A nanobody against a bacterial UPF0033 domain-containing protein

The target was a bacterial UPF0033 domain-containing protein, with the sequence: MVWNSDSHYSNTSSGNNATGHDLECDLRGLRCPMNWVRAKVWLETLPAGSVVRLRLDDARGARELPRAAEAEGYAVLDVVHDAKANEWQILLEK

The starting nanobody, numbered sequentially rather than by an antibody scheme, was: DVQLQASGGGSVQAGGSLRLSCVASQNLLSFVSVGWYRQVPGSQRERVALILDDEALYAGSVEGRFTISRDNAKNSIYLQMNNLKPEDSAVYYCRAENREIYWGQGTQVTVSS

Predicted starting complex, target first:
């Protein structure tokens, strides 16, 4: 099953700092495997079934993290490369 | 406490349409994500459609046929289901998440061939 996001929408909602921070983890600046290690620590603070977004700027991490997450029982819903922001966004379900 | 009330289920012939509604007991903007899951007896609940940070996300099996939307003034989340197939038959649950996950009671959708 393939999940897709409608990337035509930009999120411009006011007050979204709390909303975005609650279910989004910024892993930019970290390289594989530390980005996944940090992500797992954060995921443990959330309920089973949470749907979250990870932000990466490590291309190797963007390839390897989805595989590691699936191996550990997380569902990978989408991997999106945002070339303008020079980042990858990975959607997971815990 | 958060309550979600789903409605709009029913029986329809294959190729038909239904619209599901879910009313939340609090402001939808307090949630990071809202959406719809479905469950067939004996299976795990599966994702159908979510709005996450104002982006709509769909399961591949429903993309192009289903449309999720919300009306913040009415605290309501909708699922427009077009070109329904027998495999879409399930109990449909609305879901909302912030730091907690909240579920509605479900509404049955039955699609006959």
């Amino acid at each position: 099953m393939v999940w897709n996001s409608d990337s035509h929408y930009s999120n411009t909602s006011s007050g979204n700092n709390a909303t975005g921070h609650d279910l989004e983890c910024d892993l930019r600046g970290l390289r594989c495997p530390m980005n996944w290690v940090r992500a797992k620590v954060w995921l443990e603070t959330l309920p089973a079934g949470s749907v979250v977004r990870l932000r990466l700027d490590d291309a190797r991490g963007a390839r390897e993290l989805p595989r590691a997450a699936e191996a550990e029982g997380y569902a990978v819903l989408d991997v999106v490369h945002d070339a303008k922001a020079n980042e990858w966004q990975i959607l997971l379900e815990k | 406490d958060v309550q979600l009330q789903a409605s709009g289920g029913g029986s329809v012939q294959a190729g038909g349409s239904l619209r599901l509604s879910c009313v939340a007991s609090q402001n939808l903007l307090s949630f990071v994500s809202v959406g719809w899951y479905r469950q067939v007896p004996g299976s795990q609940r599966e994702r159908v459609a979510l709005i996450l940070d104002d982006e709509a996300l769909y399961a591949g099996s429903v993309e192009g046929r289903f449309t999720i939307s919300r009306d913040n003034a009415k605290n309501s989340i909708y699922l427009q289901m077009n070109n329904l197939k027998p495999e879409d038959s399930a109990v449909y649950y609305c879901r909302a998440e912030n730091r907690e996950i909240y579920w509605g009671q479900g509404t049955q959708v039955t699609v006959s061939s």

All structures were computed, and whether an edit strengthened, weakened or preserved binding was predicted rather than measured.

The binder edit E100Q was predicted to be binding-neutral. In CDR3, the glutamate only grazed target P47, and the glutamine did the same. Removing a charge so far toward the margin of the interface apparently mattered little, and the starting design remained the template, the best design so far.

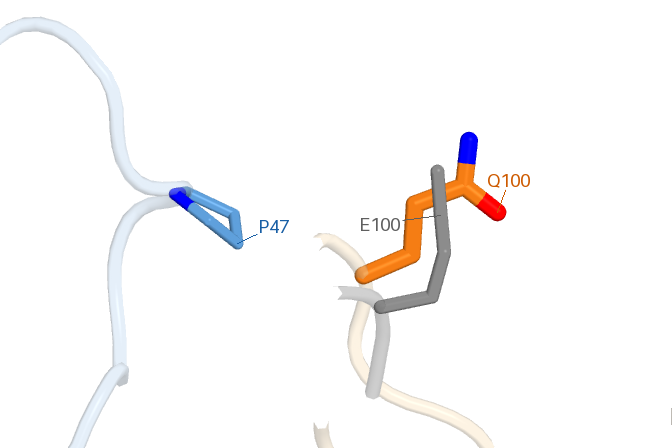
E100Q beside target P47, with the old side chain in gray, the new one in orange and target residues in blue. Each close-up shows one of several predicted models, with close polar atoms joined by dashes; a bond that most other predictions lack is treated as absent in the text.

With the template as the baseline, E97Q greatly raised the predicted affinity. This CDR3 glutamate had packed against target L23 and S50 and formed hydrogen bonds to S50 and the backbone of V51. Glutamine kept the packing and the bond to S50 but lost the one to V51, so added contacts did not account for the gain. A plausible reading is that a neutral amide of the same shape was cheaper to bury than a carboxylate, especially near the target's acidic D22 and E24. The variant became the template.

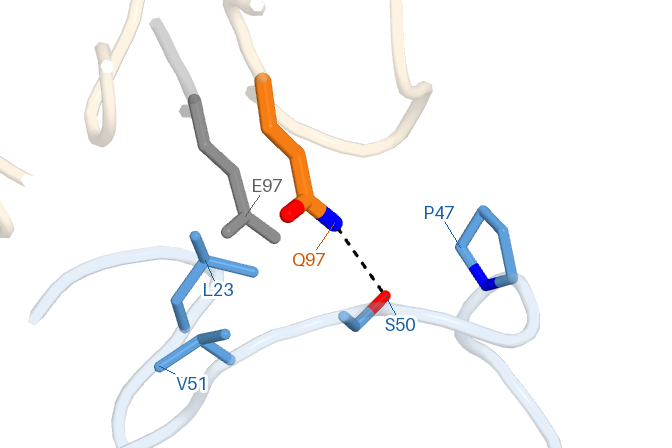
E97Q with target L23, P47, S50 and V51.

The next edit, E55R, did not change predicted binding appreciably. In the template, this CDR2 glutamate made only glancing contact with target R53. Arginine formed a salt bridge with target D78 instead, and the binder shifted its pose. With both a basic and an acidic partner nearby, the site seemed able to accommodate either charge. The template was kept.

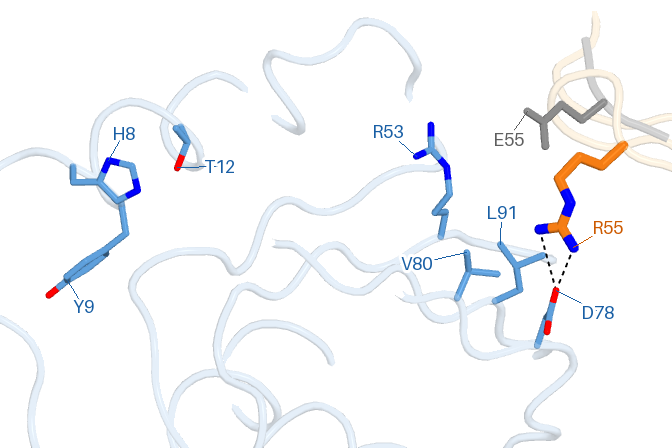
E55R with target residues including R53, D78, V80 and L91.

Q97I was a large loss for predicted binding. Where glutamine had packed on target L23 and S50 and hydrogen-bonded to S50, isoleucine left the binder without a reliable pose. Its branched hydrocarbon side chain cannot form that hydrogen bond, which suggests that removing the original charge helped only if a polar tip of suitable reach remained. Q97 was retained.

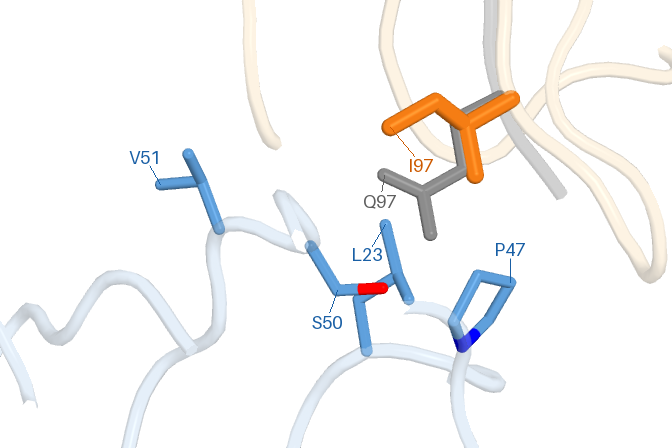
Q97I laid onto the template's pose, with target L23, P47, S50 and V51.

Relative to the template, S33V kept predicted affinity at about baseline. The CDR1 serine had brushed target L23, whereas valine packed on target V51 in a shifted pose. Binder L57 gained packing on target D78 and binder Q97 a hydrogen bond to the target's V51 backbone, but binder I101 lost its packing on target P47. These exchanges may have cancelled out, and the edit was not carried forward.

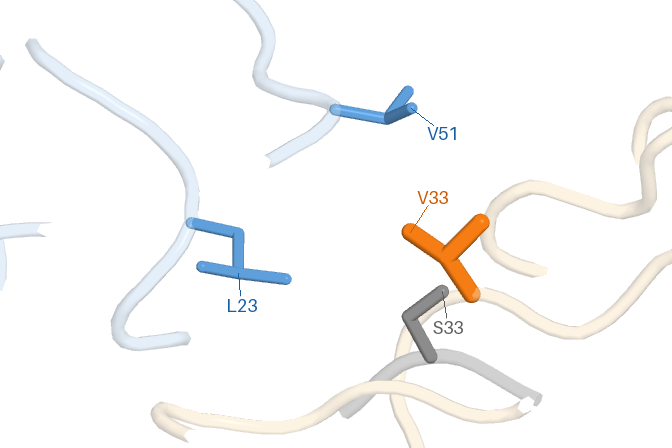
S33V with target L23 and V51.

Another variant carried E100Y, which made no clear difference to modelled binding. The glutamate's faint contact with target P47 gave way to a tyrosine with no consistent partner, so the ring added no useful surface. Elsewhere, binder L52 packed on target V51 and binder D53 hydrogen-bonded to target H21, without evident benefit. The template stood.

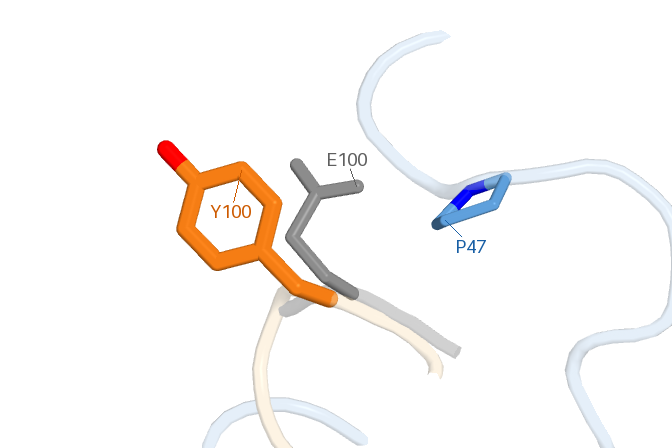
E100Y beside target P47.

N98S was binding-neutral in the prediction. Asparagine and serine alike lay just at the edge of target D22 and L23, so shortening this CDR3 side chain gave up little. The hydrogen bond between binder D53 and target H21 appeared again, with no accompanying gain, and the edit was left behind.

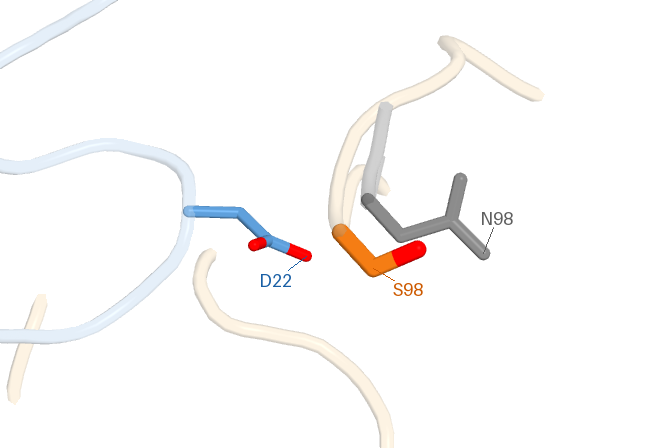
N98S beside target D22.

Compared with the template, L57V raised the computed affinity. The CDR2 leucine had packed on target L91, while the shorter valine only skimmed target L77 and L91. The new contacts arose nearby: binder L52 packed on target V52 and formed a backbone hydrogen bond with target R53, and binder D53 bonded to target H21. That last bond had also appeared in neutral variants and was unlikely to be the explanation by itself. The smaller side chain may have let CDR2 settle closer to the target's strand. This variant became the template.

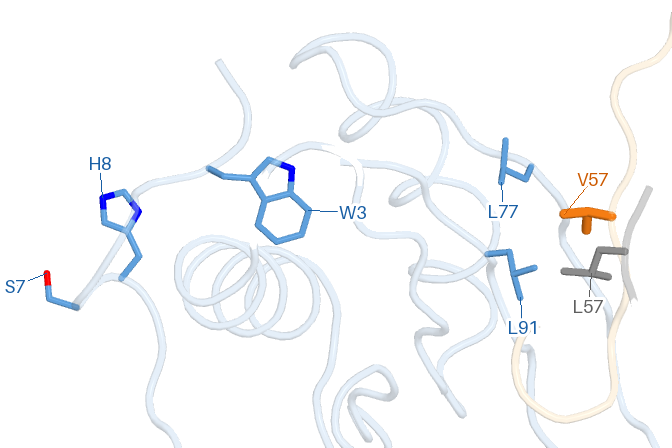
L57V with target residues including W3, L77 and L91.

The edit Q97K was predicted to hurt binding severely. Glutamine's packing on target L23 and S50 and its hydrogen bond to S50 were replaced by no dependable binding pose at all. Had the site simply preferred less negative charge, lysine should have done well. Taken together, the variants here pointed to a need for a side chain both polar and uncharged, and Q97 stayed.

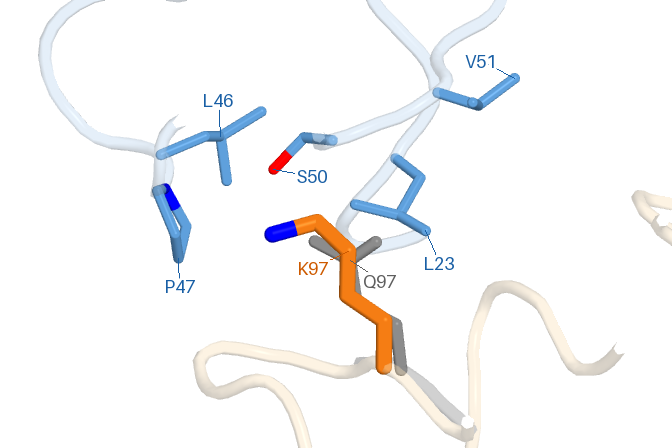
Q97K laid onto the template's pose, with target L23, L46, P47, S50 and V51.

V32P was a predicted gain for binding. In CDR1, valine and proline both packed on target H21 and L23, so the contacts alone did not explain the result. Proline is compact and restricts its own backbone, and it may have held the loop in a shape suited to this patch. The variant became the template, now carrying E97Q, L57V and V32P.

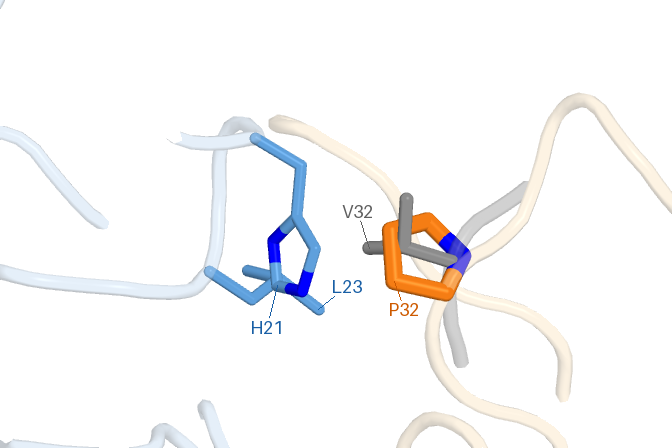
V32P with target H21 and L23.

Made again on this newer template, E55R left the expected affinity near baseline. The glutamate now formed a salt bridge with target R53 and packed on target L91, but lay close to the like charge of target D78. Arginine paired with D78 and packed on target V80 and L91. Binder R99 gained a salt bridge with target D22 and lost a hydrogen bond to target T45, while binder L52 lost its backbone bond to target R53. One set of polar interactions seemed to have been traded for another of similar worth, and E55 was kept.

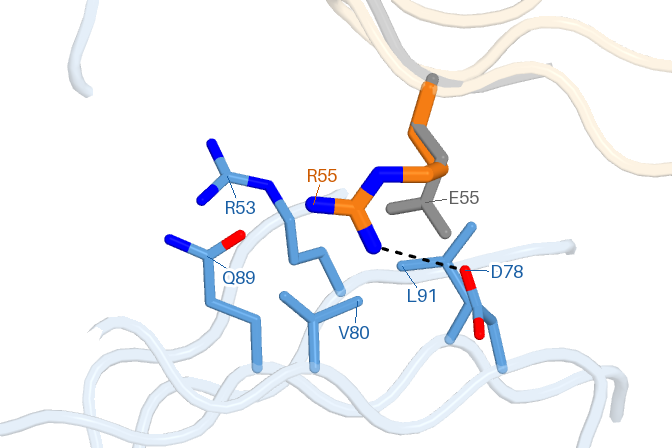
E55R with target R53, D78, V80, Q89 and L91.

Next came R99Y, which badly weakened modelled binding. The CDR3 arginine had packed on target D22 and hydrogen-bonded to both the side chain and the backbone of target T45. With tyrosine the binder adopted a different pose, in which the ring packed on target C32, P33, W36, E64 and A68 and hydrogen-bonded to target N35. Those contacts belonged to another surface and were no sign of a better fit. Arginine's reach, hydrogen-bond donors and positive charge near D22 probably helped to hold the original pose, and it was retained.

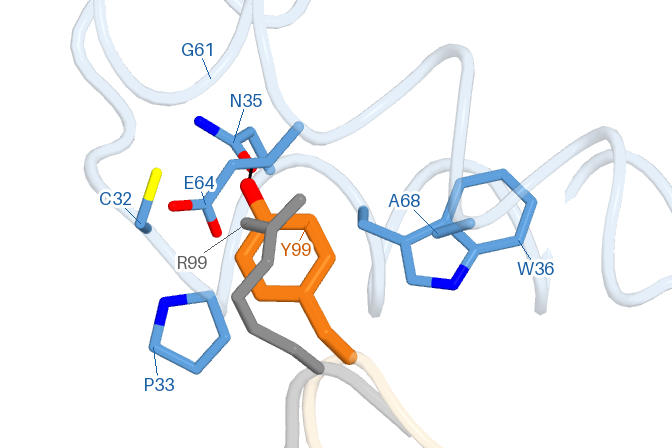
R99Y with the template laid onto the variant's pose, among target residues including C32, P33, N35, W36, E64 and A68.

S33K came out as a large predicted loss. Serine had only lightly touched target L23, yet the lysine variant had no credible pose. Since valine had been tolerated here, the likely difficulty was fitting a long, charged side chain against the nonpolar target residues L23 and V51. A position that makes little contact can still have little room. The template was unchanged.

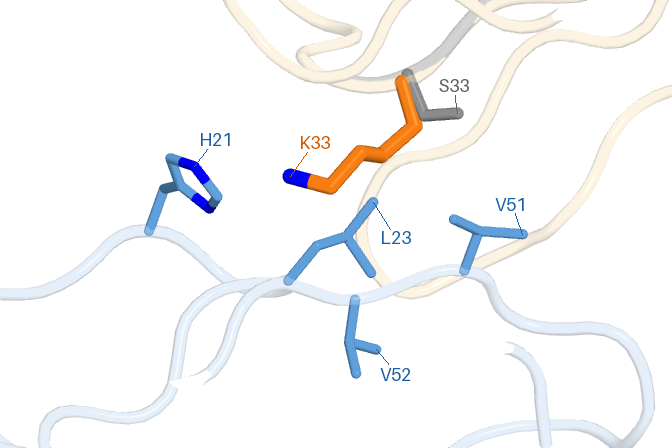
S33K laid onto the template's pose, with target H21, L23, V51 and V52.

Against the same template, P32I sharply lowered predicted affinity. Isoleucine preserved proline's packing on target H21 and L23 and also reached target D22, so the loss could not be read from missing contacts. It gave up proline's backbone restraint and, being larger than either proline or valine, may have crowded the target loop and pressed hydrocarbon against an aspartate. P32 was kept.

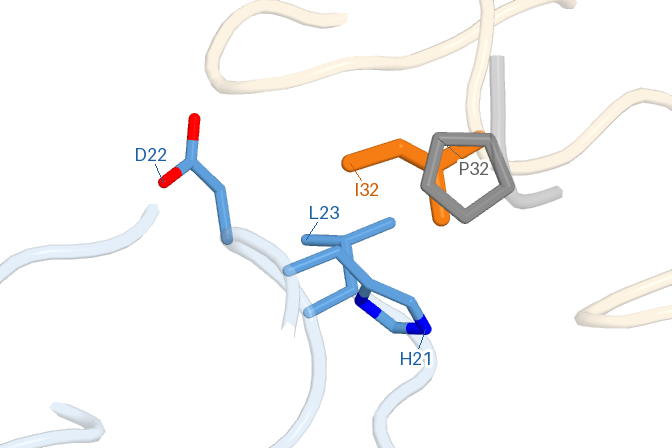
P32I with target H21, D22 and L23.

E100Q was also revisited, and it did not alter computed binding noticeably. Both side chains again did no more than graze target P47. The edits adopted in the meantime had evidently left this position peripheral, and the glutamate stayed.

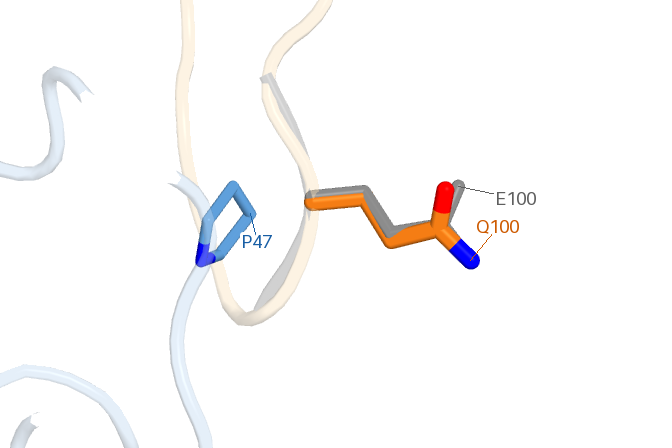
E100Q in the newer template, beside target P47.

L50W was a heavy loss for modelled binding. The CDR2 leucine had packed on target V51. Tryptophan kept that contact and extended to target L77, but binder L52 lost its packing on target L91. The bulky ring may have acted as a wedge, enlarging its own contact while holding the neighbouring part of CDR2 away from the target's strands. The edit was discarded.

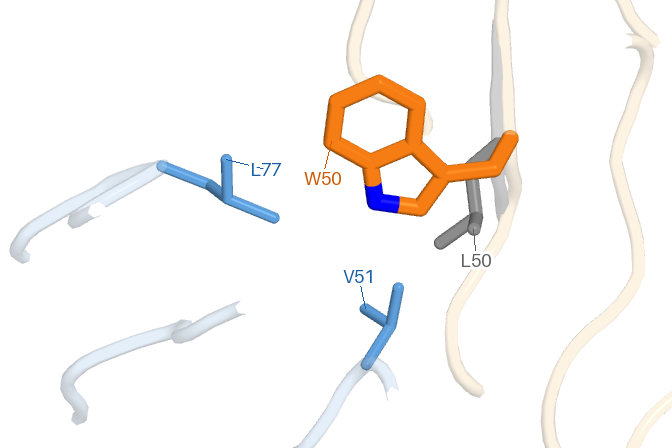
L50W with target V51 and L77.

At the same position, L50A held predicted affinity at about the template's level. Alanine gave up leucine's packing on target V51 and found no lasting contact, and binder E55 lost its salt bridge with target R53. In return, binder Y37 hydrogen-bonded to target E93, binder V57 packed on target L77, and binder Q97 bonded to the target's V51 backbone. The interface apparently could rearrange around a gap here more easily than around excess bulk. L50 remained.

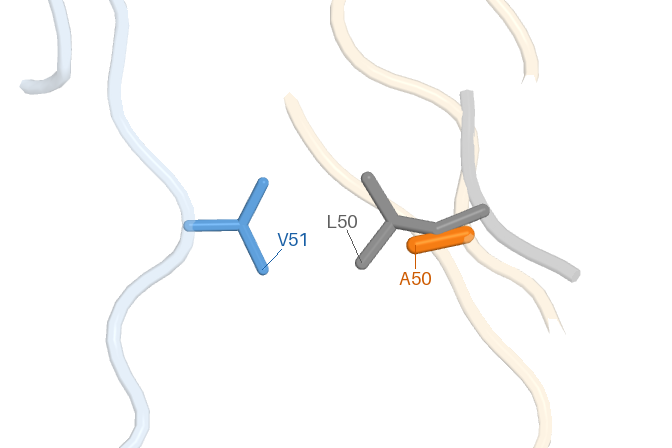
L50A beside target V51.

The edit E55F was expected neither to help nor to hurt binding. Phenylalanine removed both the salt bridge with target R53 and the repulsion from target D78, and packed on target R53, V80, Q89 and L91. Binder V57 gained packing on target L77 and binder Q97 a bond to the target's V51 backbone, while binder L52 lost its backbone bond to target R53. This mixed charged and nonpolar surface seemed to suit an acid, a base and an aromatic ring about equally, and the template stood.

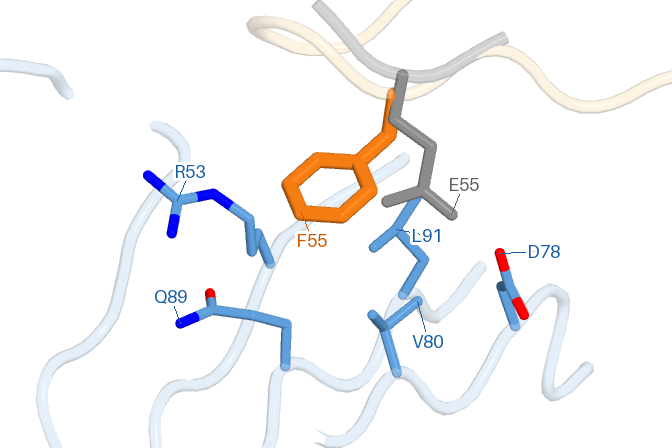
E55F with target R53, D78, V80, Q89 and L91.

The best design overall carried V32P, L57V and E97Q. It was predicted to bind far better than the starting nanobody, with a confidently modelled interface, and its sequence was: DVQLQASGGGSVQAGGSLRLSCVASQNLLSFPSVGWYRQVPGSQRERVALILDDEAVYAGSVEGRFTISRDNAKNSIYLQMNNLKPEDSAVYYCRAQNREIYWGQGTQVTVSS

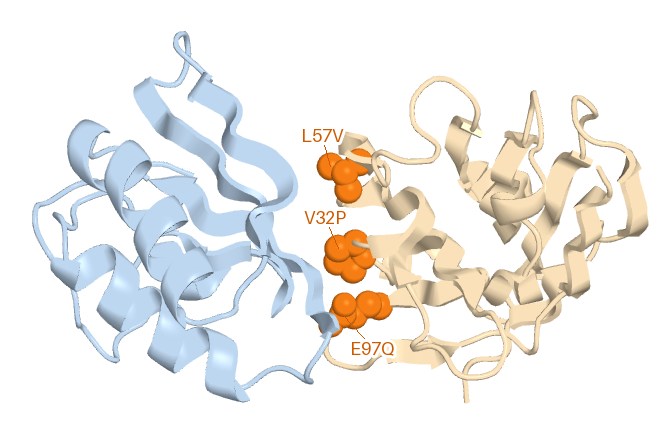
The final complex, with the target in pale blue, the binder in pale orange and the side chains that differ from the start as orange spheres.

The predictions favored a binder that covered the target's H21 to L23 loop and the strand from G49 to R53 with closely fitted side chains. Binder position 97 was especially selective: neutral, polar glutamine against target L23 and S50 did much better than glutamate, isoleucine or lysine. Position 32 favored compact proline against target H21 and L23, and position 99 favored arginine over tyrosine beside target D22 and T45. At position 57, valine was preferred to leucine, probably because it let binder L52 lie closer to the target's strand.

Several other binder residues supported the modelled interface but were never varied: R47 paired with target E93, D53 with target R53 and H21, R95 with the backbone of target G49, and I101 packed on target P47 and G49. Binder positions 55, 98 and 100 tolerated the replacements tried without gaining from them. The predictions argued against a long, charged side chain at binder position 33 and against added bulk at 32 or 50, even where the larger residue touched more of the target.